Interviewer: An arginine on one of the target's helices puts a positive charge beside an otherwise greasy patch. The target is ferrous iron transport protein A from Oscillospiraceae, and the binder is a nanobody, numbered sequentially along its chain.

Target: MSLISLNTLAVGEKAYVSKLGFGAKDRRRMQDIGLIDGTRVECLGKAISGDPAAYLIRGAVIALRSEDAAKIAVSKI

Starting binder: QVQLQESGGGLVQAGGSLRLSCTASGRTFSILAMGWFRQAPGKDREFVAAIIGNVAVTDNAGSVKGRFTISRDNAKNTVYLQMNSLKPEDTAVYYCAASVDWRSLRSDDYDYWGQGTQVTVSS

The predicted pose of the binder on its target:
């Protein structure tokens, strides 16, 4: 099963979280909102430039820049 | 490094409408999301609406259910809160907020805040 970066997930596509590439503080912040191995994410939309994007993660809408989303490895569904 | 200026608040009768505006200046390219919060006297600050690009989120399950709409004019770095069918319970200071870092849109820990604009809805 190949992993992709979350920032490459197209609008309407869904994936499962595999790995986070953040430092310890940001990693804990994201884990606290449920961004952990096996969590389902959906790309809800992207700004006109393609950056930033909105993701649905365990019922919360999370805003991420492409550079931050790129640190999240996901398995596309 | 981001400044936010709210406008459009004031006194309005119940059932009326207001449109709040928030214009961003400074390092606006760094803004990831913008939103509106409100705080009534003696209450905690509560989420109203937020927008990322053209993706809008409103608190439709809460006290503003279907009456408030957020929108954006990219050319002016301005977000709007359209408030319809206003009720006395909507009386509060409304704050514009902006984030330059990732976050849950409903969290009230945004990086930059305006001074607030008073909205008063009379019976």
């Amino acid at each position: 099963m190949s992993l992709i970066s979350l920032n490459t997930l197209a609008v309407g596509e869904k994936a499962y979280v595999s790995k986070l590439g953040f430092g310890a503080k940001d990693r804990r912040r994201m884990q606290d909102i449920g961004l952990i191995d096996g969590t389902r994410v959906e790309c809800l939309g992207k700004a006109i430039s393609g950056d930033p994007a909105a993701y649905l993660i365990r019922g919360a809408v999370i805003a991420l820049r492409s550079e931050d989303a790129a640190k999240i490895a996901v398995s596309k569904i | 490094q981001v400044q936010l200026q709210e406008s459009g608040g004031g006194l309005v009768q119940a059932g009326g409408s207001l449109r709040l505006s928030c214009t961003a200046s400074g390092r606006t390219f760094s803004i990831l999301a913008m939103g509106w919060f409100r705080q009534a006297p003696g209450k905690d600050r509560e989420f109203v609406a937020a927008i990322i690009g053209n993706v809008a989120v409103t608190d439709n399950a809460g006290s503003v259910k279907g009456r408030f709409t957020i929108s954006r004019d990219n050319a002016k770095n301005t977000v709007y809160l359209q408030m319809n069918s206003l009720k006395p319970e909507d009386t509060a200071v409304y704050y514009c907020a902006a984030s330059v870092d990732w976050r849950s849109l409903r969290s009230d820990d945004y990086d930059y805040w305006g001074q607030g604009t008073q909205v008063t809805v009379s019976s």

How do they meet?

Designer: The binder's CDR3 loop reaches that arginine, Arg29, and hydrogen-bonds along the target strand carrying Val61 and Ala63. CDR2 covers neighboring strands, while CDR1 meets the target's Arg65. All these structures and binding effects are computed, so however believable, they remain unmeasured.

Interviewer: Take the binder's phenylalanine 29 to leucine, in CDR1, where it has no lasting target contact. Would this mutant be preferred over the parent sequence?

Designer: No, neither is predicted to bind better. Leucine only grazes the target's Arg65, probably too peripheral to matter, so the parent stays.

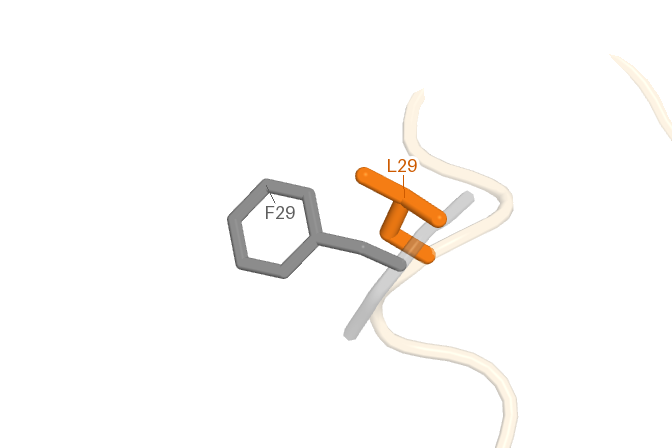
Phenylalanine 29 to leucine has no target residue near enough to draw; close-ups show old side chains gray, new ones orange and target residues blue. Here and below, any dashes link polar atoms that lie close in one sampled model; a bond that most other predictions lack is treated as absent in the text.

Interviewer: In CDR2, Ile52 rests against the target's Pro52, Ala53, Ala54 and Ala63. In CDR3, Trp102 lies against target Arg29, Met30, Ile33 and Leu64, with a backbone hydrogen bond to Arg29. Do isoleucine 52 to tryptophan and tryptophan 102 to tyrosine strengthen the hold?

Designer: No, predicted binding gets far weaker, and no reliable arrangement emerges. Tryptophan may crowd the small target residues, or tyrosine's hydroxyl may dislike the greasy patch.

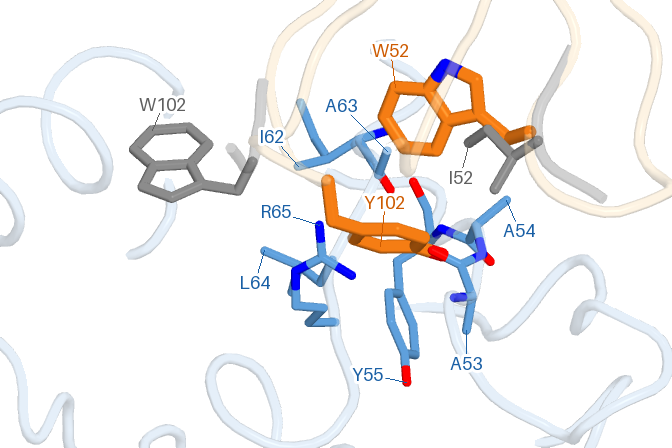
Isoleucine 52 to tryptophan and tryptophan 102 to tyrosine, overlaid on the earlier pose near target Ala54, Ala63 and Leu64.

Interviewer: CDR2's Val55 contacts the target's Gly45 and Ala54. CDR3's Arg103 shares a backbone hydrogen bond with target Ala63 and sits near target Arg29. With valine 55 to threonine and arginine 103 to leucine, is the binder stronger or weaker?

Designer: Far stronger in the prediction, and this becomes the parent sequence. Thr55 meets target Lys46 and Ala47 instead, while Leu103 keeps the backbone bond. Removing repulsion between the arginines plausibly helps, though either substitution could contribute.

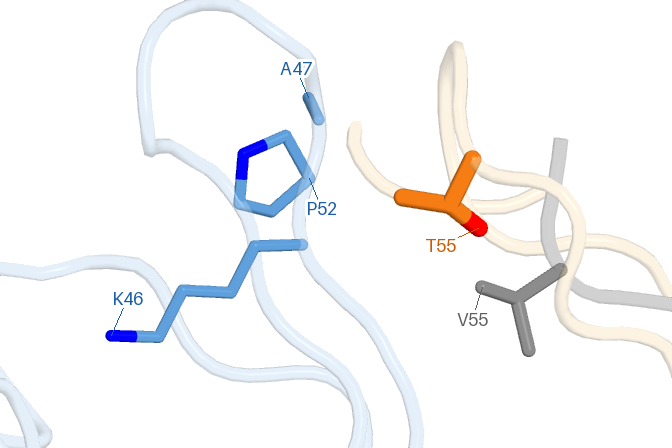
Valine 55 to threonine near target Lys46, Ala47 and Pro52, with the old binder overlaid on the new pose.

Interviewer: Thr55 now touches target Lys46 and Ala47, and CDR3's Leu105 leans on target Val61, their backbones hydrogen-bonded. Is binding better after threonine 55 to serine and leucine 105 to histidine?

Designer: It's predicted to be much worse, with the binder's placement uncertain. Both substitutions give up nonpolar surface, which may loosen both loops.

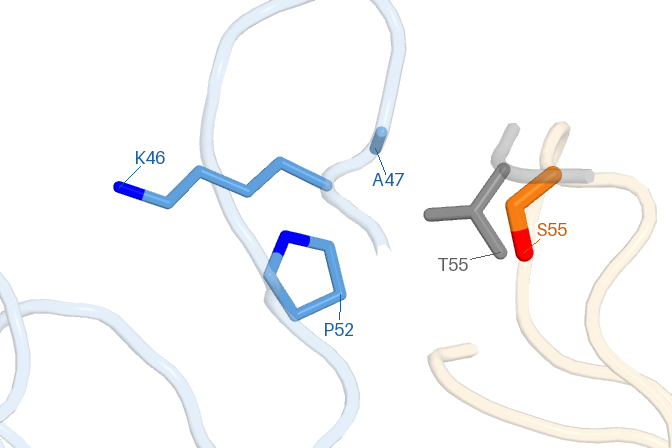
Threonine 55 to serine beside target Lys46, Ala47 and Pro52.

Interviewer: CDR2's Asn54 brushes the target's Ala47, and Leu103 has its backbone bond to target Ala63. Would asparagine 54 to alanine with leucine 103 to arginine be preferred?

Designer: No, the parent is expected to bind far better. Arg103 keeps the bond, but the new alanine makes no stable contact. The binder's Thr55 slips from target Lys46 and Ala47 to Ala54, and its Val57 from target Leu44 to Val61. The restored charge is a suspect, though the alanine confounds that.

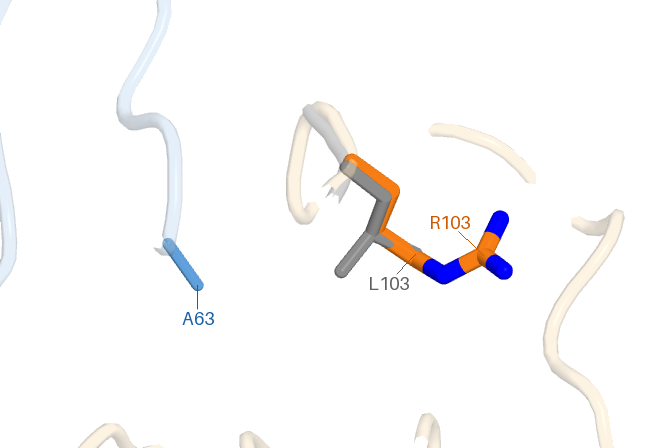
Leucine 103 to arginine beside target Ala63.

Interviewer: In CDR3, Ser104 skims the target's Ala60, Val61 and Ile62, and Asp109 just reaches target Arg29. Do serine 104 to leucine and aspartate 109 to tryptophan strengthen the hold?

Designer: No, computed binding falls sharply, leaving no trustworthy pose. The added bulk may not fit, and a negative charge near the arginine disappears.

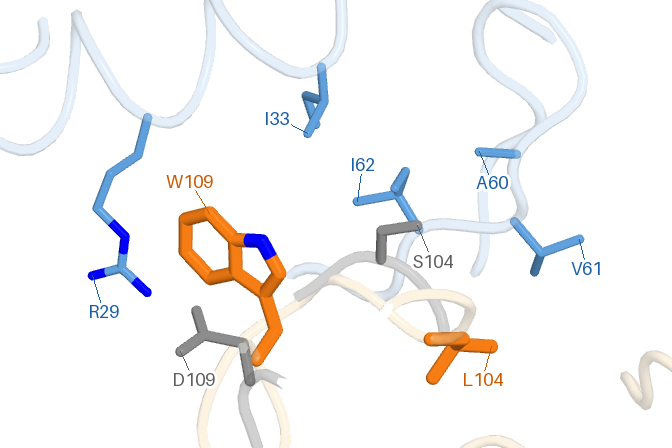
Serine 104 to leucine and aspartate 109 to tryptophan, with target Arg29, Ala60, Val61 and Ile62.

Interviewer: Consider leucine 105 to phenylalanine alone, where leucine leans on and bonds with the target's Val61. Stronger or weaker?

Designer: Much weaker, by prediction, and the binder finds no convincing position. Phenylalanine is also hydrophobic, so shape seems to matter: a rigid ring may disturb the backbone pairing.

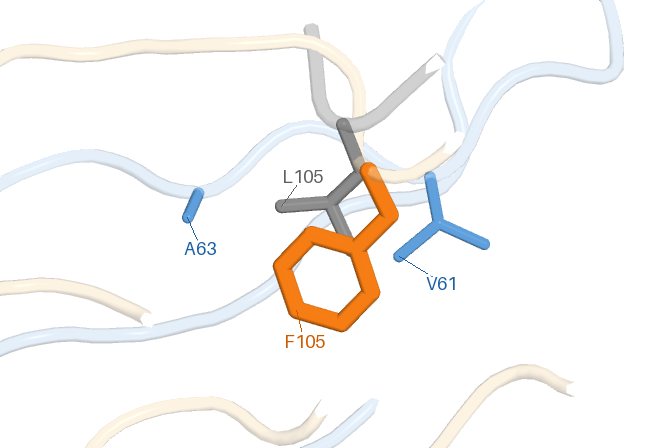
Leucine 105 to phenylalanine beside target Val61 and Ala63.

Interviewer: Trp102 still covers the target's Arg29, Met30, Ile33 and Leu64. Is binding better after tryptophan 102 to phenylalanine?

Designer: Better, yes, as modelled, and it carries forward. Phenylalanine keeps those contacts and the backbone bond to Arg29. The contacts don't explain the gain, but a smaller, wholly nonpolar ring may settle more comfortably between helix and strand.

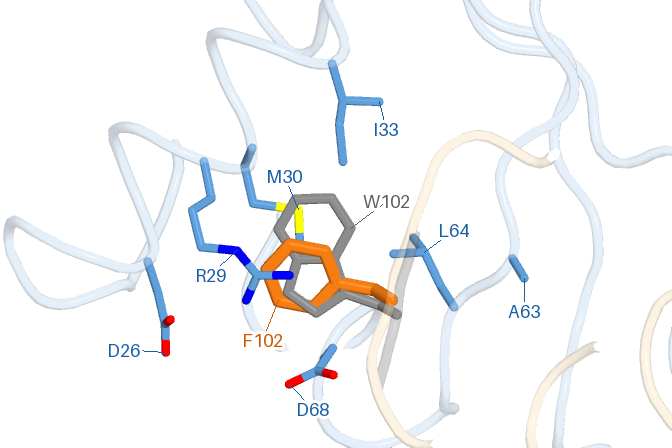
Tryptophan 102 to phenylalanine among target Arg29, Met30, Ile33 and Leu64.

Interviewer: Would threonine 55 to serine alone be preferred, given that threonine touches the target's Lys46 and Ala47?

Designer: No, the parent is predicted to bind better. Serine keeps Ala47 but loses Lys46, suggesting that threonine's methyl group supplies useful contact.

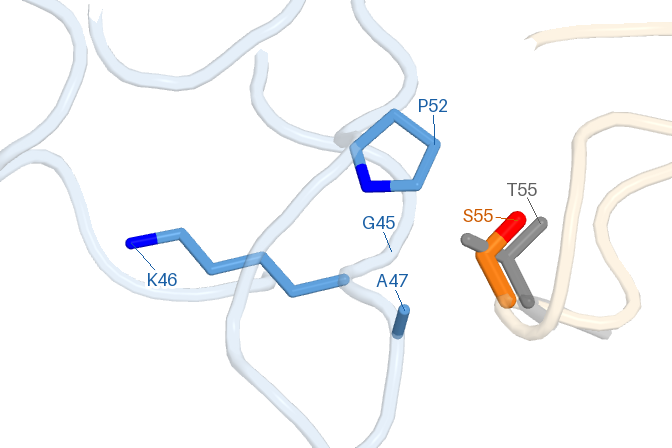
Threonine 55 to serine near target Gly45, Lys46 and Ala47.

Interviewer: At that same spot against target Lys46 and Ala47, does threonine 55 to valine strengthen the hold?

Designer: No, expected binding gets far weaker, with no dependable pose. Valine has nearly the same shape but no hydroxyl, so this loop apparently suits a residue that is both branched and polar.

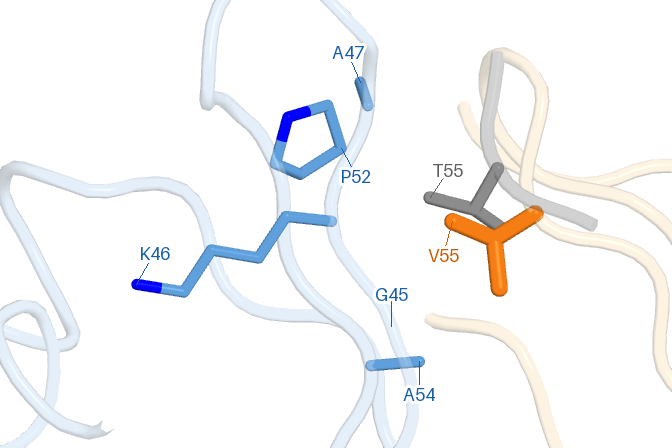
Threonine 55 to valine near target Lys46, Ala47 and Ala54.

Interviewer: Asn54 brushes target Ala47, and Leu103 bonds to target Ala63's backbone. With asparagine 54 to glycine and leucine 103 to isoleucine, stronger or weaker?

Designer: Stronger in the model, so both join the parent sequence. Gly54 lightly meets target Lys46, Ala47 and Ile48, and Ile103 retains the bond. Glycine may ease the loop's turn, and isoleucine favors an extended backbone, but their effects can't be separated.

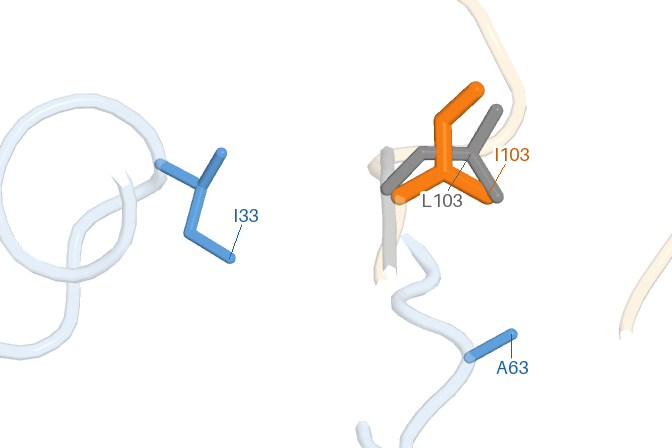
Leucine 103 to isoleucine near target Ile33 and Ala63.

Interviewer: CDR1's Ser30 has a backbone hydrogen bond with the target's Arg65. Is binding better after serine 30 to arginine?

Designer: It's predicted to be about unchanged, so serine stays. The bond survives, although like charges now sit close and the binder's Leu32 loses target Ala63. A backbone bond may simply be tolerant of side chains.

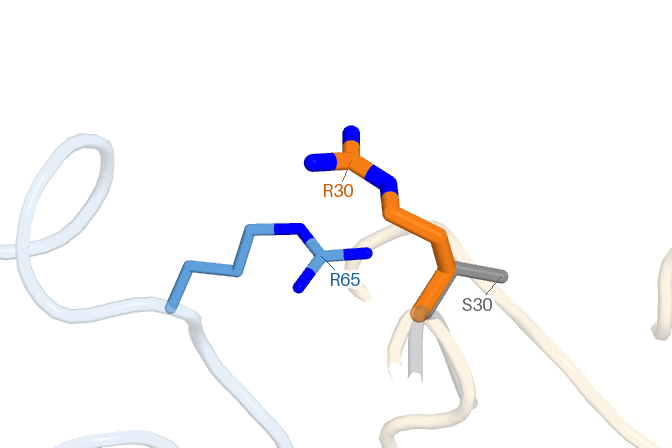
Serine 30 to arginine beside target Arg65.

Interviewer: Would leucine 105 to tyrosine be preferred, replacing the leucine paired with target Val61?

Designer: No, the parent wins by a wide predicted margin. Tyrosine contacts target Ala60 instead and loses the backbone bond. The binder's Ile52 trades target Pro52 for Val61, its Ile103 gains target Ile62, and its Phe102 loses the bond to target Arg29. A ring here seems to displace the wider interface.

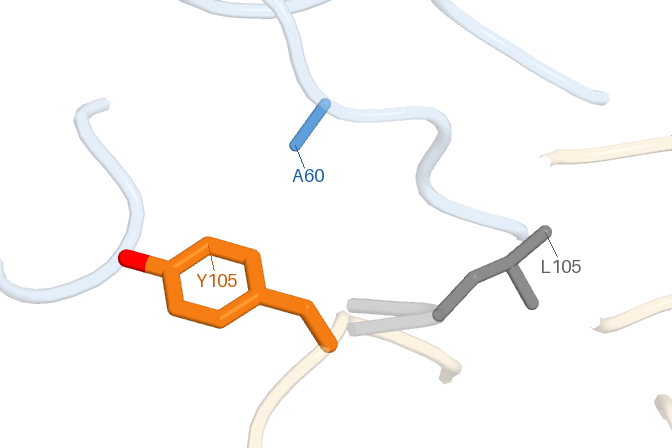
Leucine 105 to tyrosine beside target Ala60, with the old binder overlaid on the new pose.

Interviewer: CDR2's Asp59 also rests against the target's Val61. Does aspartate 59 to glutamine strengthen the hold?

Designer: No, modelled binding gets far weaker, even though glutamine keeps that contact and adds a hydrogen bond to Val61's backbone. The binder's Ile52 again trades target Pro52 for Val61, while its Phe102 gains target Ile33 but loses Leu64 and the Arg29 bond. The new bond may pull the binder out of position.

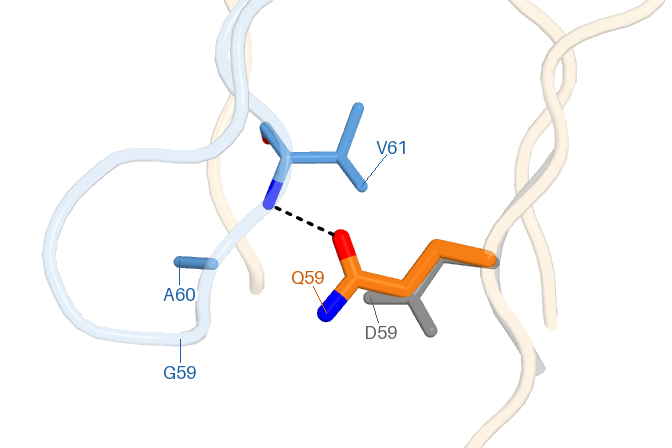
Aspartate 59 to glutamine near target Gly59, Ala60 and Val61.

Interviewer: CDR2's Val57 contacts the target's Leu44 and Ala54, and Leu105 pairs with target Val61. With valine 57 to isoleucine and leucine 105 to tyrosine, stronger or weaker?

Designer: Far weaker, as computed, without a settled pose. Tyrosine alone is already costly, so this says little about isoleucine.

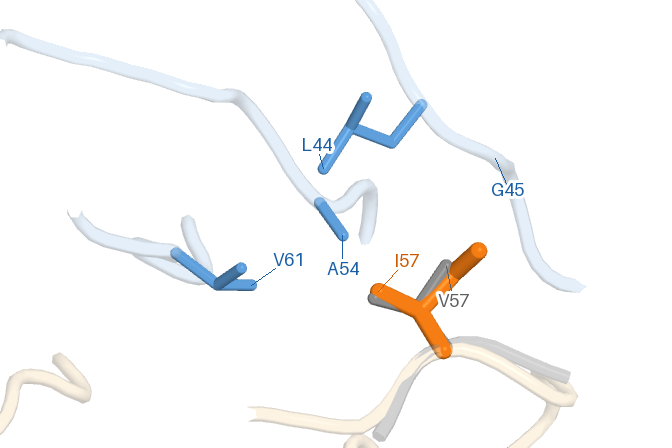
Valine 57 to isoleucine near target Leu44, Ala54 and Val61.

Interviewer: Ile52 covers the target's Pro52, Ala54 and Ala63. CDR3's Asp101 forms a salt bridge with target Arg29, though it is near target Asp68. Is binding better after isoleucine 52 to leucine and aspartate 101 to leucine?

Designer: It's predicted to be far worse, and the docking becomes uncertain. Losing the salt bridge is a plausible cause, but the altered branching at 52 could also hurt.

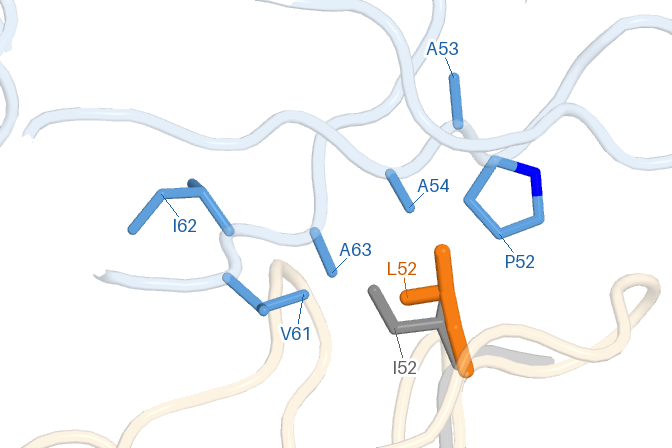
Isoleucine 52 to leucine, overlaid on the earlier pose near target Pro52, Ala54 and Ala63.

Interviewer: Phe102 now touches the target's Asp26, Arg29, Met30 and Leu64, and Ile103 bonds to target Ala63. Would phenylalanine 102 to tyrosine with isoleucine 103 to proline be preferred?

Designer: No, the parent is expected to bind far better, and the mutant has no credible placement. Proline lacks the backbone hydrogen that strand pairing uses, and tyrosine may bury a hydroxyl. Either could be responsible.

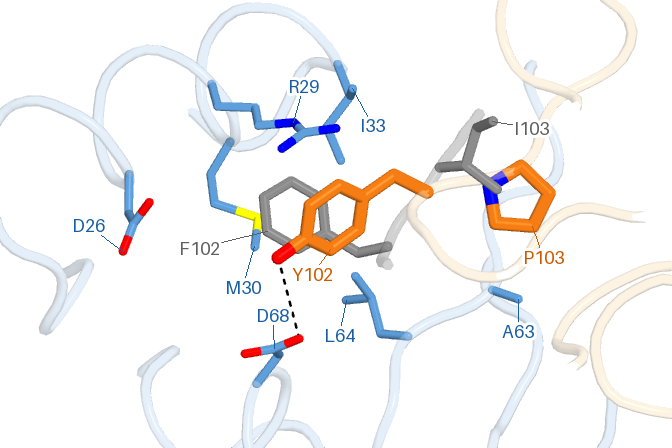
Phenylalanine 102 to tyrosine and isoleucine 103 to proline among target Arg29, Met30, Ala63 and Leu64.

Interviewer: Asp59 contacts target Val61, and Asp101 bridges to target Arg29. Do aspartate 59 to tyrosine and aspartate 101 to leucine strengthen the hold?

Designer: No, predicted binding weakens greatly, and no clear pose remains. Leucine again removes the salt bridge, though tyrosine's bulk could also be at fault.

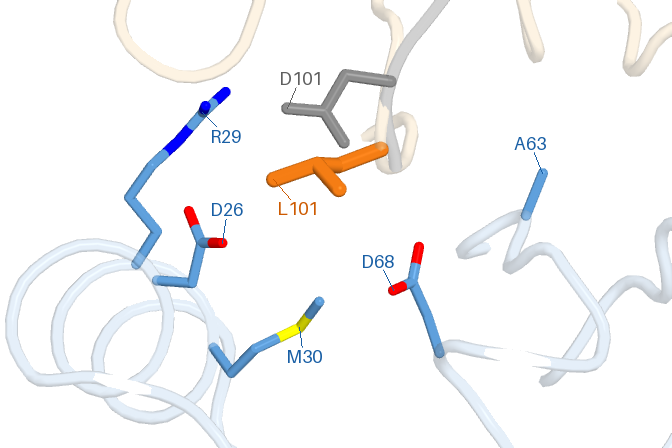
Aspartate 101 to leucine near target Asp26, Arg29 and Asp68.

Interviewer: Which design comes out best overall?

Designer: The one carrying Gly54, Thr55, Phe102 and Ile103. It is predicted to bind far better than the start, with a confidently modelled interface.

Final binder: QVQLQESGGGLVQAGGSLRLSCTASGRTFSILAMGWFRQAPGKDREFVAAIIGGTAVTDNAGSVKGRFTISRDNAKNTVYLQMNSLKPEDTAVYYCAASVDFISLRSDDYDYWGQGTQVTVSS

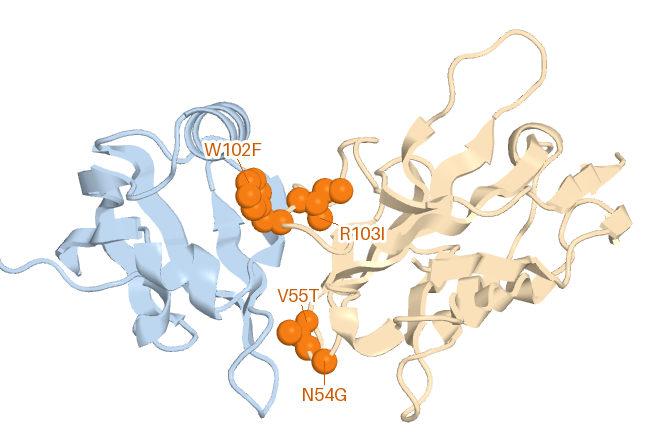
The final complex, with the target pale blue, the binder pale orange and side chains that differ from the start as orange spheres.

Interviewer: So what does this target want from a binder?

Designer: The predictions favor a CDR3 that pairs its backbone with the target's Val61 and Ala63, using uncharged, branched residues: isoleucine at 103 and leucine at 105. They favor phenylalanine at 102 against target Met30 and Leu64 and, less certainly, aspartate at 101 opposite target Arg29.

In CDR2, they favor threonine at 55 beside target Lys46 and aspartate at 59 against target Val61. Compact, nonpolar Ile52 and Val57 cover target Ala54, and glycine at 54 is favored in company with Ile103. The binder's Ser30, Leu32 and Val100 hold the target's Arg65, with some freedom at 30.

The predictions argue against aromatic rings at 105, serine or valine at 55, and glutamine at 59. From paired substitutions only, they also discourage arginine or proline at 103, tyrosine at 102 and removing the charge at 101.